The target was cytochrome P460 from Chitinophaga.

Target sequence: MNKMIIWCMPALLLCLQYCQPGTKVLPSPNGIEYMPEYKTWQVVNVEHRTDNKTIRVIYGNPIAVKAIHSKHTKPWPEGTILAKAVFDAIVDSTGMYTPGAFQQVMFMVKDSQRYSQTLGWGWARWKGADLSPYGKNATFTNECTGCHRPQKDKDYVFTDPKLIY

Starting binder sequence: EKKRVDLFIEVDDDDDDDNSKFLIRIQYGDDDDSSIMIGIYKLDKDGNPKLVFKFVISGNIDDLLKELSKNLDKDEAKAIFKKLKKIL

Backbone model:
Amino acid sequence: MNKMIIWCMPALLLCLQYCQPGTKVLPSPNGIEYMPEYKTWQVVNVEHRTDNKTIRVIYGNPIAVKAIHSKHTKPWPEGTILAKAVFDAIVDSTGMYTPGAFQQVMFMVKDSQRYSQTLGWGWARWKGADLSPYGKNATFTNECTGCHRPQKDKDYVFTDPKLIY
Amino acid sequence: EKKRVDLFIEVDDDDDDDNSKFLIRIQYGDDDDSSIMIGIYKLDKDGNPKLVFKFVISGNIDDLLKELSKNLDKDEAKAIFKKLKKIL
């Protein structure tokens, strides 16, 4: 009786230790870490994209929020982080577009020295509820710069930020 | 094109350090339709919008606070009503 309890205790402890480390979200291939604290940041914009049926909630870190209030976003200051949480846009029975399932979160990290090769921005994306990092290797950012390059006059951010109260 | 307004509101929670976060989506009818569709979504801990309720009004707000109060606590309903009153 007591010997069986001793054998079960070590196995239970190992299982608990093994399960806990598995909650870490892997970094983007370019070395940017997932930043779950973005959910506590100020929402600075909401976008509705009808072409791909998404609703997007954009967060700004404290540096971004300060820059928006002072209207100093062209260019965005060093250390600015923008997080875009993307949800399905679904049409309900009343014809209203409503946010559905979470699709992904995308980050833009302003560091002109570190990210000189990618327009002064570090780009990172995590997909699905399991938060899988996007990209096979660091060159995935060529997709990001390809779409964002035409927005040079907005420091490569597609929309002007608005504070939503 | 159809007219849409999105609002974001944080409401202080007296019992908690975390504020309640709401996304409010307003969709206006076309020129011949004076209806206004309003969806109220609360962001959960993971930042996912969850529908609290939705309703349609015909260009006035007489019952808005009453409808908000059915589905939200008093402080939340008042904060959202104050923001909507400015827009509508």

Every structure and binding outcome described here came from prediction, and nothing was measured.

The first variant carried the binder swaps F8Y, K45L and P49M, and predicted affinity fell. In the starting design, F8 had rested against target V43, P49 against target F87 and P99, and K45 had only grazed target K39. The variant could not be placed reliably on the target, so its contacts were unknown and no single swap could be blamed. The starting sequence remained the working design.

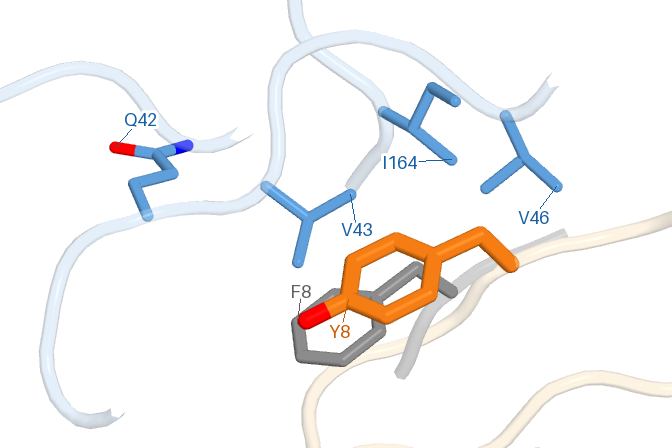
F8Y near target Q42, V43, V46 and I164, with the old side chain in gray, the new one in orange and target residues in blue. Throughout, dashed lines are the polar contacts of just the one model drawn; the description keeps to bonds found in a majority of the models.

With R4Q, K21I and G47F, the modelled interface deteriorated. R4 had hydrogen-bonded to target H48, K21 had bonded to the backbone of target K39, and G47 had brushed target K39, Y59 and F87. No dependable pose emerged. Isoleucine cannot replace lysine's side-chain hydrogen bond, and a phenyl ring may have crowded the space beside the glycine.

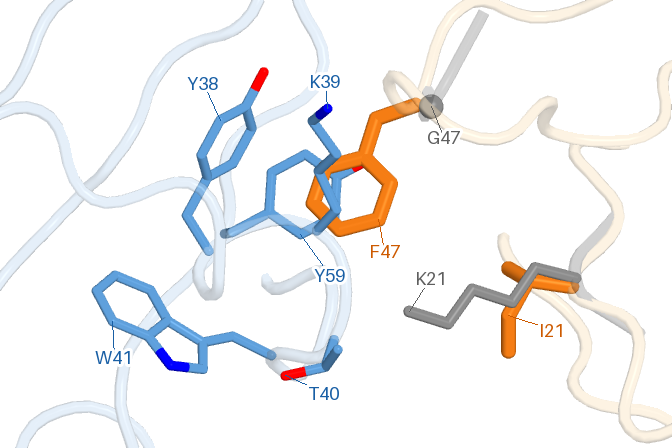
G47F and K21I, overlaid on the earlier pose, near target K39, W41 and Y59.

Combining R25E, D46K and K83M had a strongly negative predicted effect. R25 had lain against target I55 and hydrogen-bonded to H48 and the Y97 backbone. Binder D46 had formed a salt bridge with target K39, and K83 had touched target Y165. The variant's placement was uncertain, but the charge reversals plausibly cost R25's bonds and set a lysine against a lysine.

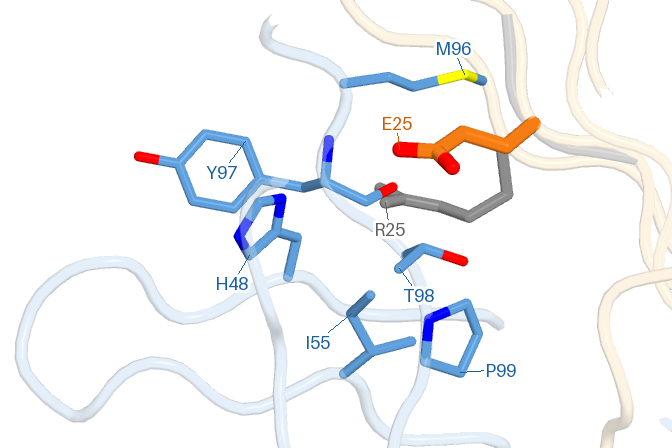
R25E, overlaid on the earlier pose, near target H48, I55 and Y97.

L23R alone lowered predicted affinity sharply. The leucine, on the binder's second strand, had sat against target V46, and with arginine there the complex had no reliable arrangement. A long, charged side chain was probably a poor match for this nonpolar patch.

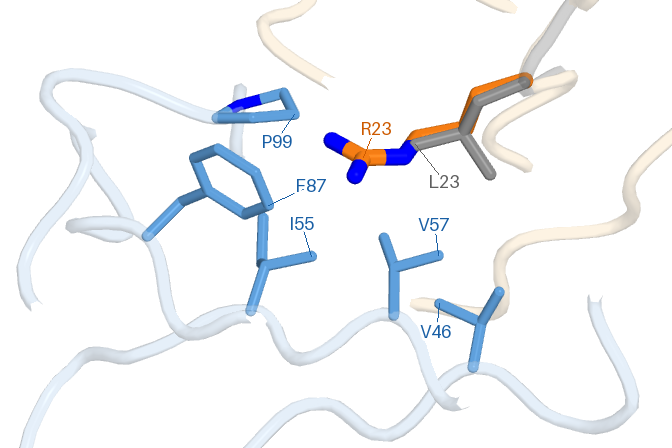
L23R, overlaid on the earlier pose, near target V46, I55 and V57.

Predicted affinity decreased with D6N, K21I and K83E. The original residues had contacted target V46, the K39 backbone and Y165, respectively, while the new contacts could not be determined. K21I again removed a hydrogen-bond donor, although the accompanying swaps left its share unclear.

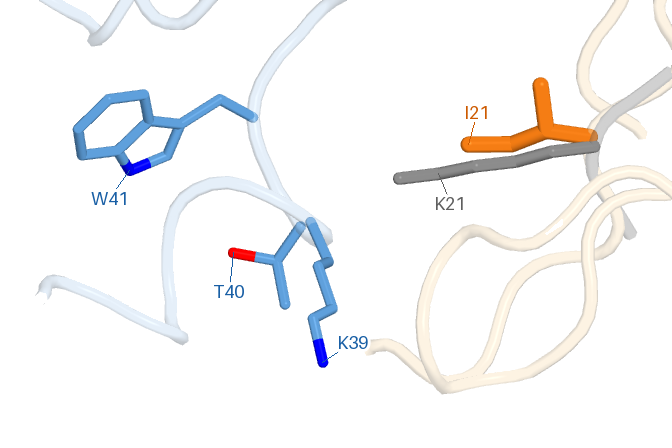
K21I, overlaid on the earlier pose, near target K39, T40 and W41.

The predicted effect of E10I, L23E and R25A was negative, and the pose was unresolved. E10 had made no lasting contact with the target. L23E put a charge in place of the nonpolar partner of target V46, and R25A removed the side chain that had reached target H48, I55 and Y97. Either could have accounted for the decline.

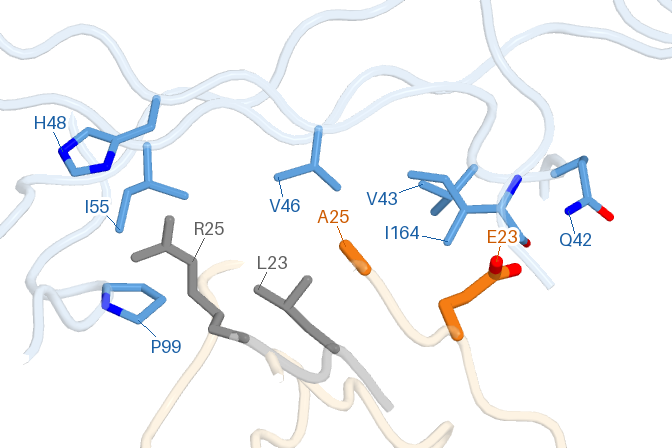
R25A and L23E, overlaid on the earlier pose, near target V46, H48 and I55.

For F8Y, L23G and L43V, the modelled interface deteriorated severely. F8 and L23 had covered target V43 and V46, whereas L43 had only skimmed target Y59. No trustworthy complex was obtained. Glycine leaves no side chain to meet V46 and tends to destabilize a strand, so position 23 may have needed bulk as well as nonpolar character.

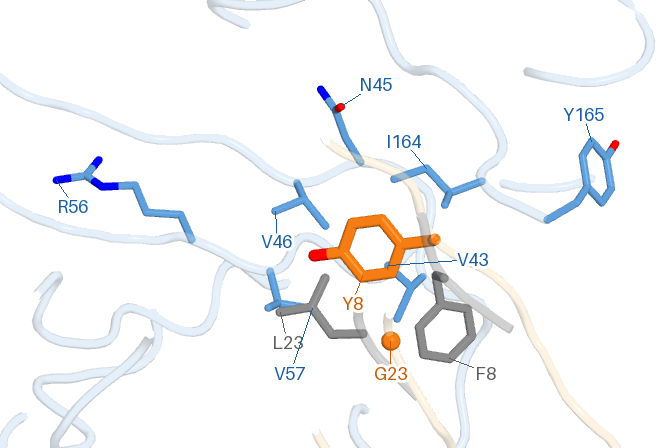
F8Y and L23G, overlaid on the earlier pose, near target V43, V46 and V57.

A variant with F8W, R25Y and N48M decreased predicted affinity, with no clear binding mode. F8 had met target V43, and N48 had made only glancing contact with target F87 and F102. Tyrosine can donate a hydrogen bond, but its rigid ring may have been unable to reach both target H48 and the Y97 backbone as R25 had.

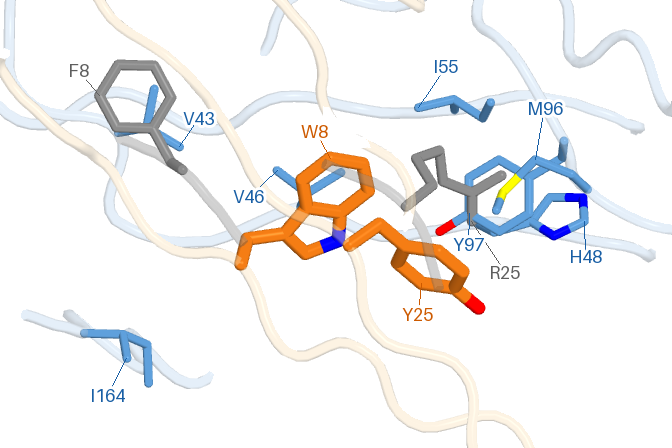
R25Y and F8W near target V43, H48, I55 and Y97.

Predicted affinity fell steeply with F8L and I38A. F8 had leaned on target V43, and I38 had scarcely reached target M96. Both swaps shrank nonpolar side chains on strands, which might have weakened the interface or the binder's own fold. The pose was too uncertain to distinguish these possibilities.

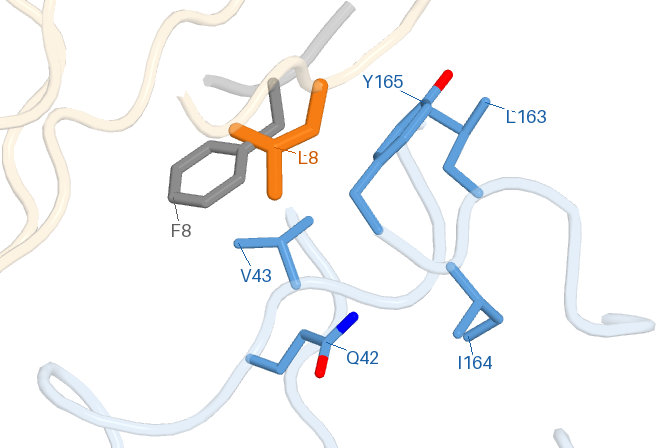
F8L near target Q42, V43 and I164.

With D6Q, E10F and Y41W, the modelled interface improved. Binder Y41 had hydrogen-bonded to target T98 and rested on T98 and P99. The tryptophan gave up that bond but extended the packing to target M96, perhaps because its larger ring covered more surface. Q6 lost the contact D6 had made with target V46, and F10, like E10, had no stable partner.

The binder also shifted, bringing its L7 against target V46, E47 and H48, while the packing of R4 on H48, F8 on V43 and R25 on I55 was lost. The gain could not be assigned to one swap, and all three entered the working design.

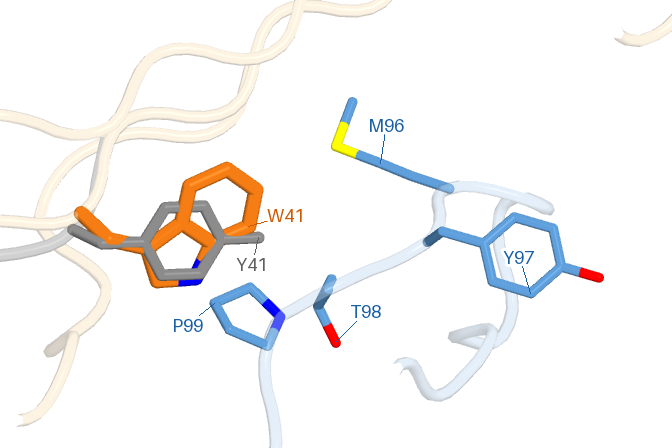
Y41W near target M96, T98 and P99.

Predicted affinity rose again when D12N and D46E were added. D12 had made no persistent contact, but N12 settled against target Q42 and V43 and hydrogen-bonded to the V43 backbone. Unlike aspartate, asparagine can donate a hydrogen bond, which may have helped anchor the first strand. Binder E46 preserved the salt bridge to target K39. Along that first strand, L7 lost its contacts, F8 moved onto target V46 and I55, and F10 reached target V43. Both swaps were kept.

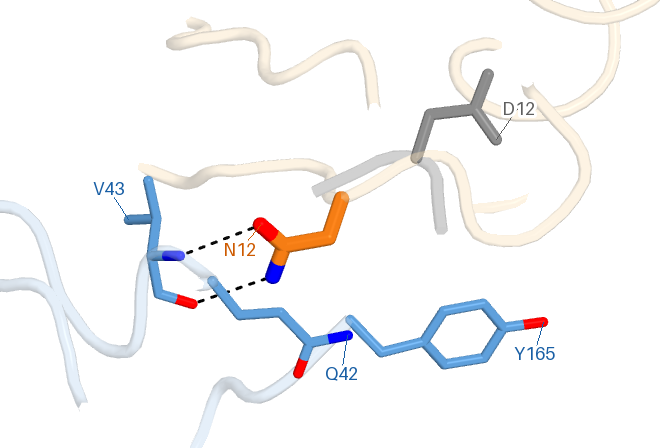
D12N near target Q42, V43 and Y165, with the old binder overlaid on the new pose.

F8M, D32T and G47A together increased predicted affinity and were carried forward. M8 retained the phenylalanine's contacts with target V46 and I55, and position 32 had no regular target partner before or after. A47 pressed against target K39, which glycine had only brushed, suggesting that a methyl group filled a small gap. Binder K21 gained a hydrogen bond to the backbone of target W41, and L43 took over from K21 against target Y59. The individual contributions were not separated.

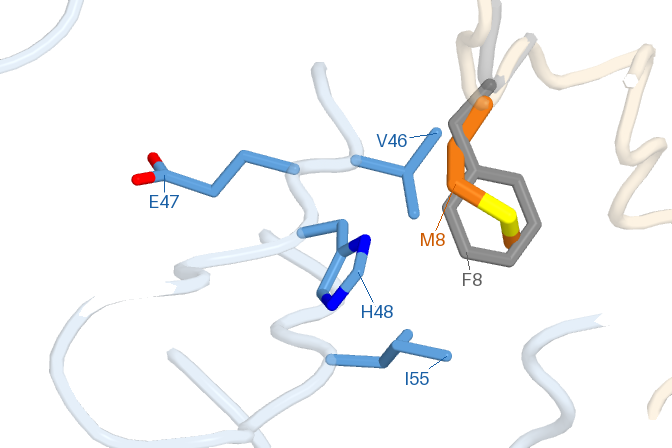
F8M near target V46, E47, H48 and I55.

The predicted effect of Q27A with L43Y was strongly negative. Q27 had hydrogen-bonded to the backbone of target G95 and Y97 and lain against M96, whereas alanine lost the bonds and hardly reached M96. Y43 contacted target V57 and F87 instead of the leucine's partner, Y59. Binder Q6 picked up the backbone bonds and M8 reached target E47, but F10 lost target V44 and N45, and L23 lost V46. The shortened glutamine, the bulkier ring or both may have unsettled the neighboring packing.

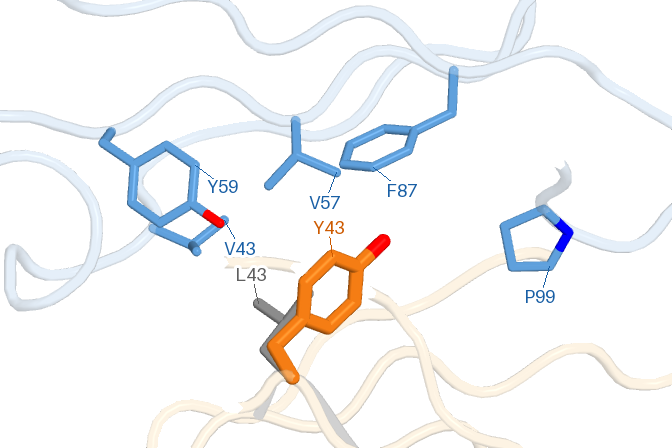
L43Y near target V57, Y59 and F87.

The single swap L72F caused a large fall in predicted affinity. Neither residue at this loop position made sustained contact with the target, yet the binder shifted, M8 lost target V46, and F10 lost target V43 and V44. The effect was presumably indirect, possibly through altered packing within the binder.

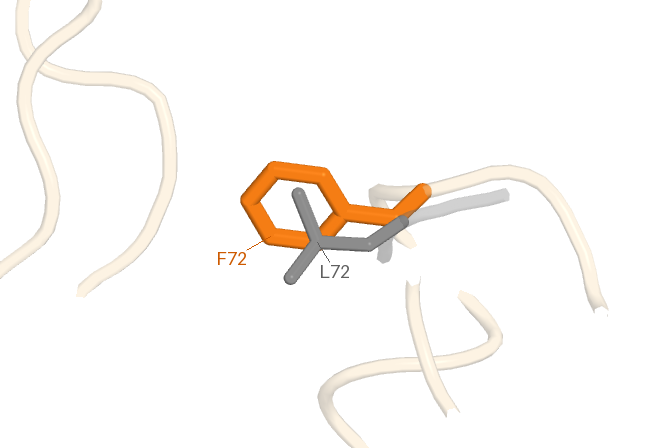
L72F, with no target residue close enough to be drawn.

D13M, also tested alone, raised predicted affinity and joined the working design. Neither side chain at this loop position engaged the target consistently. Elsewhere, binder M8 gained contact with target E47, binder W41 with M96 and K54 with T94, while R25 lost M96. Removing a charge from an acidic loop may have helped, but direct contacts did not explain the gain.

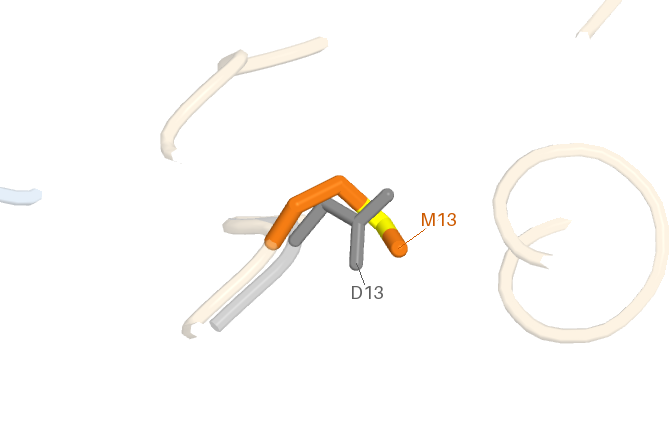
D13M, with no target residue near enough to be shown.

With L23V, Q27D and A47M, the modelled interface deteriorated greatly, and no credible pose remained. L23 had spanned target V46 and V57, which the shorter valine might not do. Aspartate lacks the amide through which Q27 had bonded to the target backbone at G95 and Y97, and methionine may have overfilled the space where A47 met target K39.

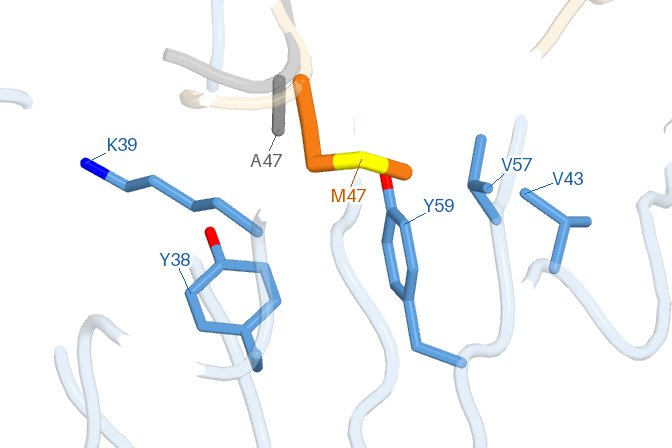
A47M, overlaid on the earlier pose, near target K39, V43 and Y59.

Predicted affinity decreased markedly with L43R, E46Q and A47L. L43 had rested on target Y59, binder E46 had paired with target K39, and A47 had sat against the same lysine. The new contacts could not be established. Together the swaps added a positive charge near K39, removed its acidic partner and enlarged position 47, any of which could have been unfavorable.

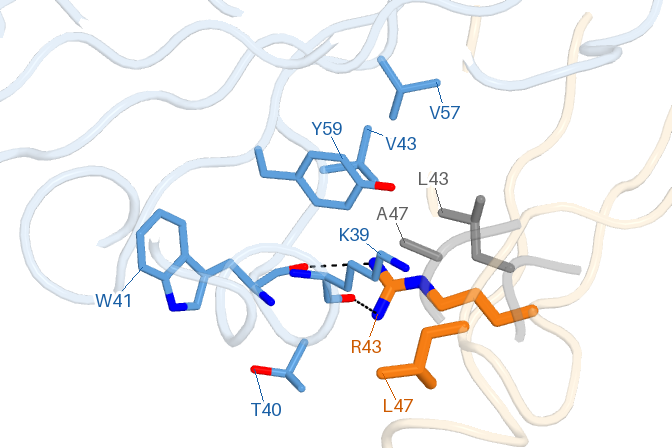
L43R and A47L near target K39, V57 and Y59.

The best design overall was the one obtained with D13M. It carried D6Q, F8M, E10F, D12N, D13M, D32T, Y41W, D46E and G47A, its interface was confidently modelled, and its predicted affinity was far above that of the start.

Final binder sequence: EKKRVQLMIFVNMDDDDDNSKFLIRIQYGDDTDSSIMIGIWKLDKEANPKLVFKFVISGNIDDLLKELSKNLDKDEAKAIFKKLKKIL

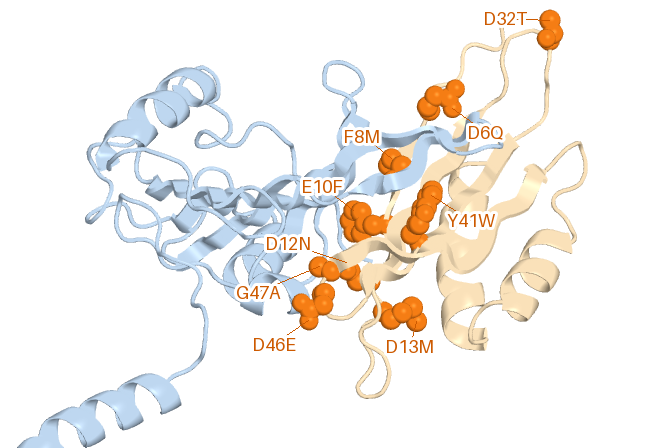
The whole final complex, with the target in pale blue, the binder in pale orange and side chains that differ from the start as orange spheres.

Overall, the predictions favored nonpolar side chains across the target's strands. Binder M8 and L23 covered target V46, L23 also reached V57, L43 met Y59, and F10 lay along target residues 43 to 46, K162 and I164. Binder W41, M37 and P49 between them covered target M96, T98, P99 and F87. Around this packing, the favored residues were hydrogen-bond donors: N12 to the target backbone at V43, K21 to that at K39 and W41, Q27 to that at G95 and Y97, and R25 to target H48. Complementary charges completed the interface, with binder E46 beside target K39 and K54 beside target D92, and alanine fitted at position 47.

The predictions disfavored arginine at binder position 23 and phenylalanine at 72, each tested alone. On the weaker evidence of combined swaps, they also argued against an acidic or smaller residue at 23, loss of the donors at 21, 25 or 27, replacement of L43, loss of the negative charge at 46 and a bulky side chain at 47.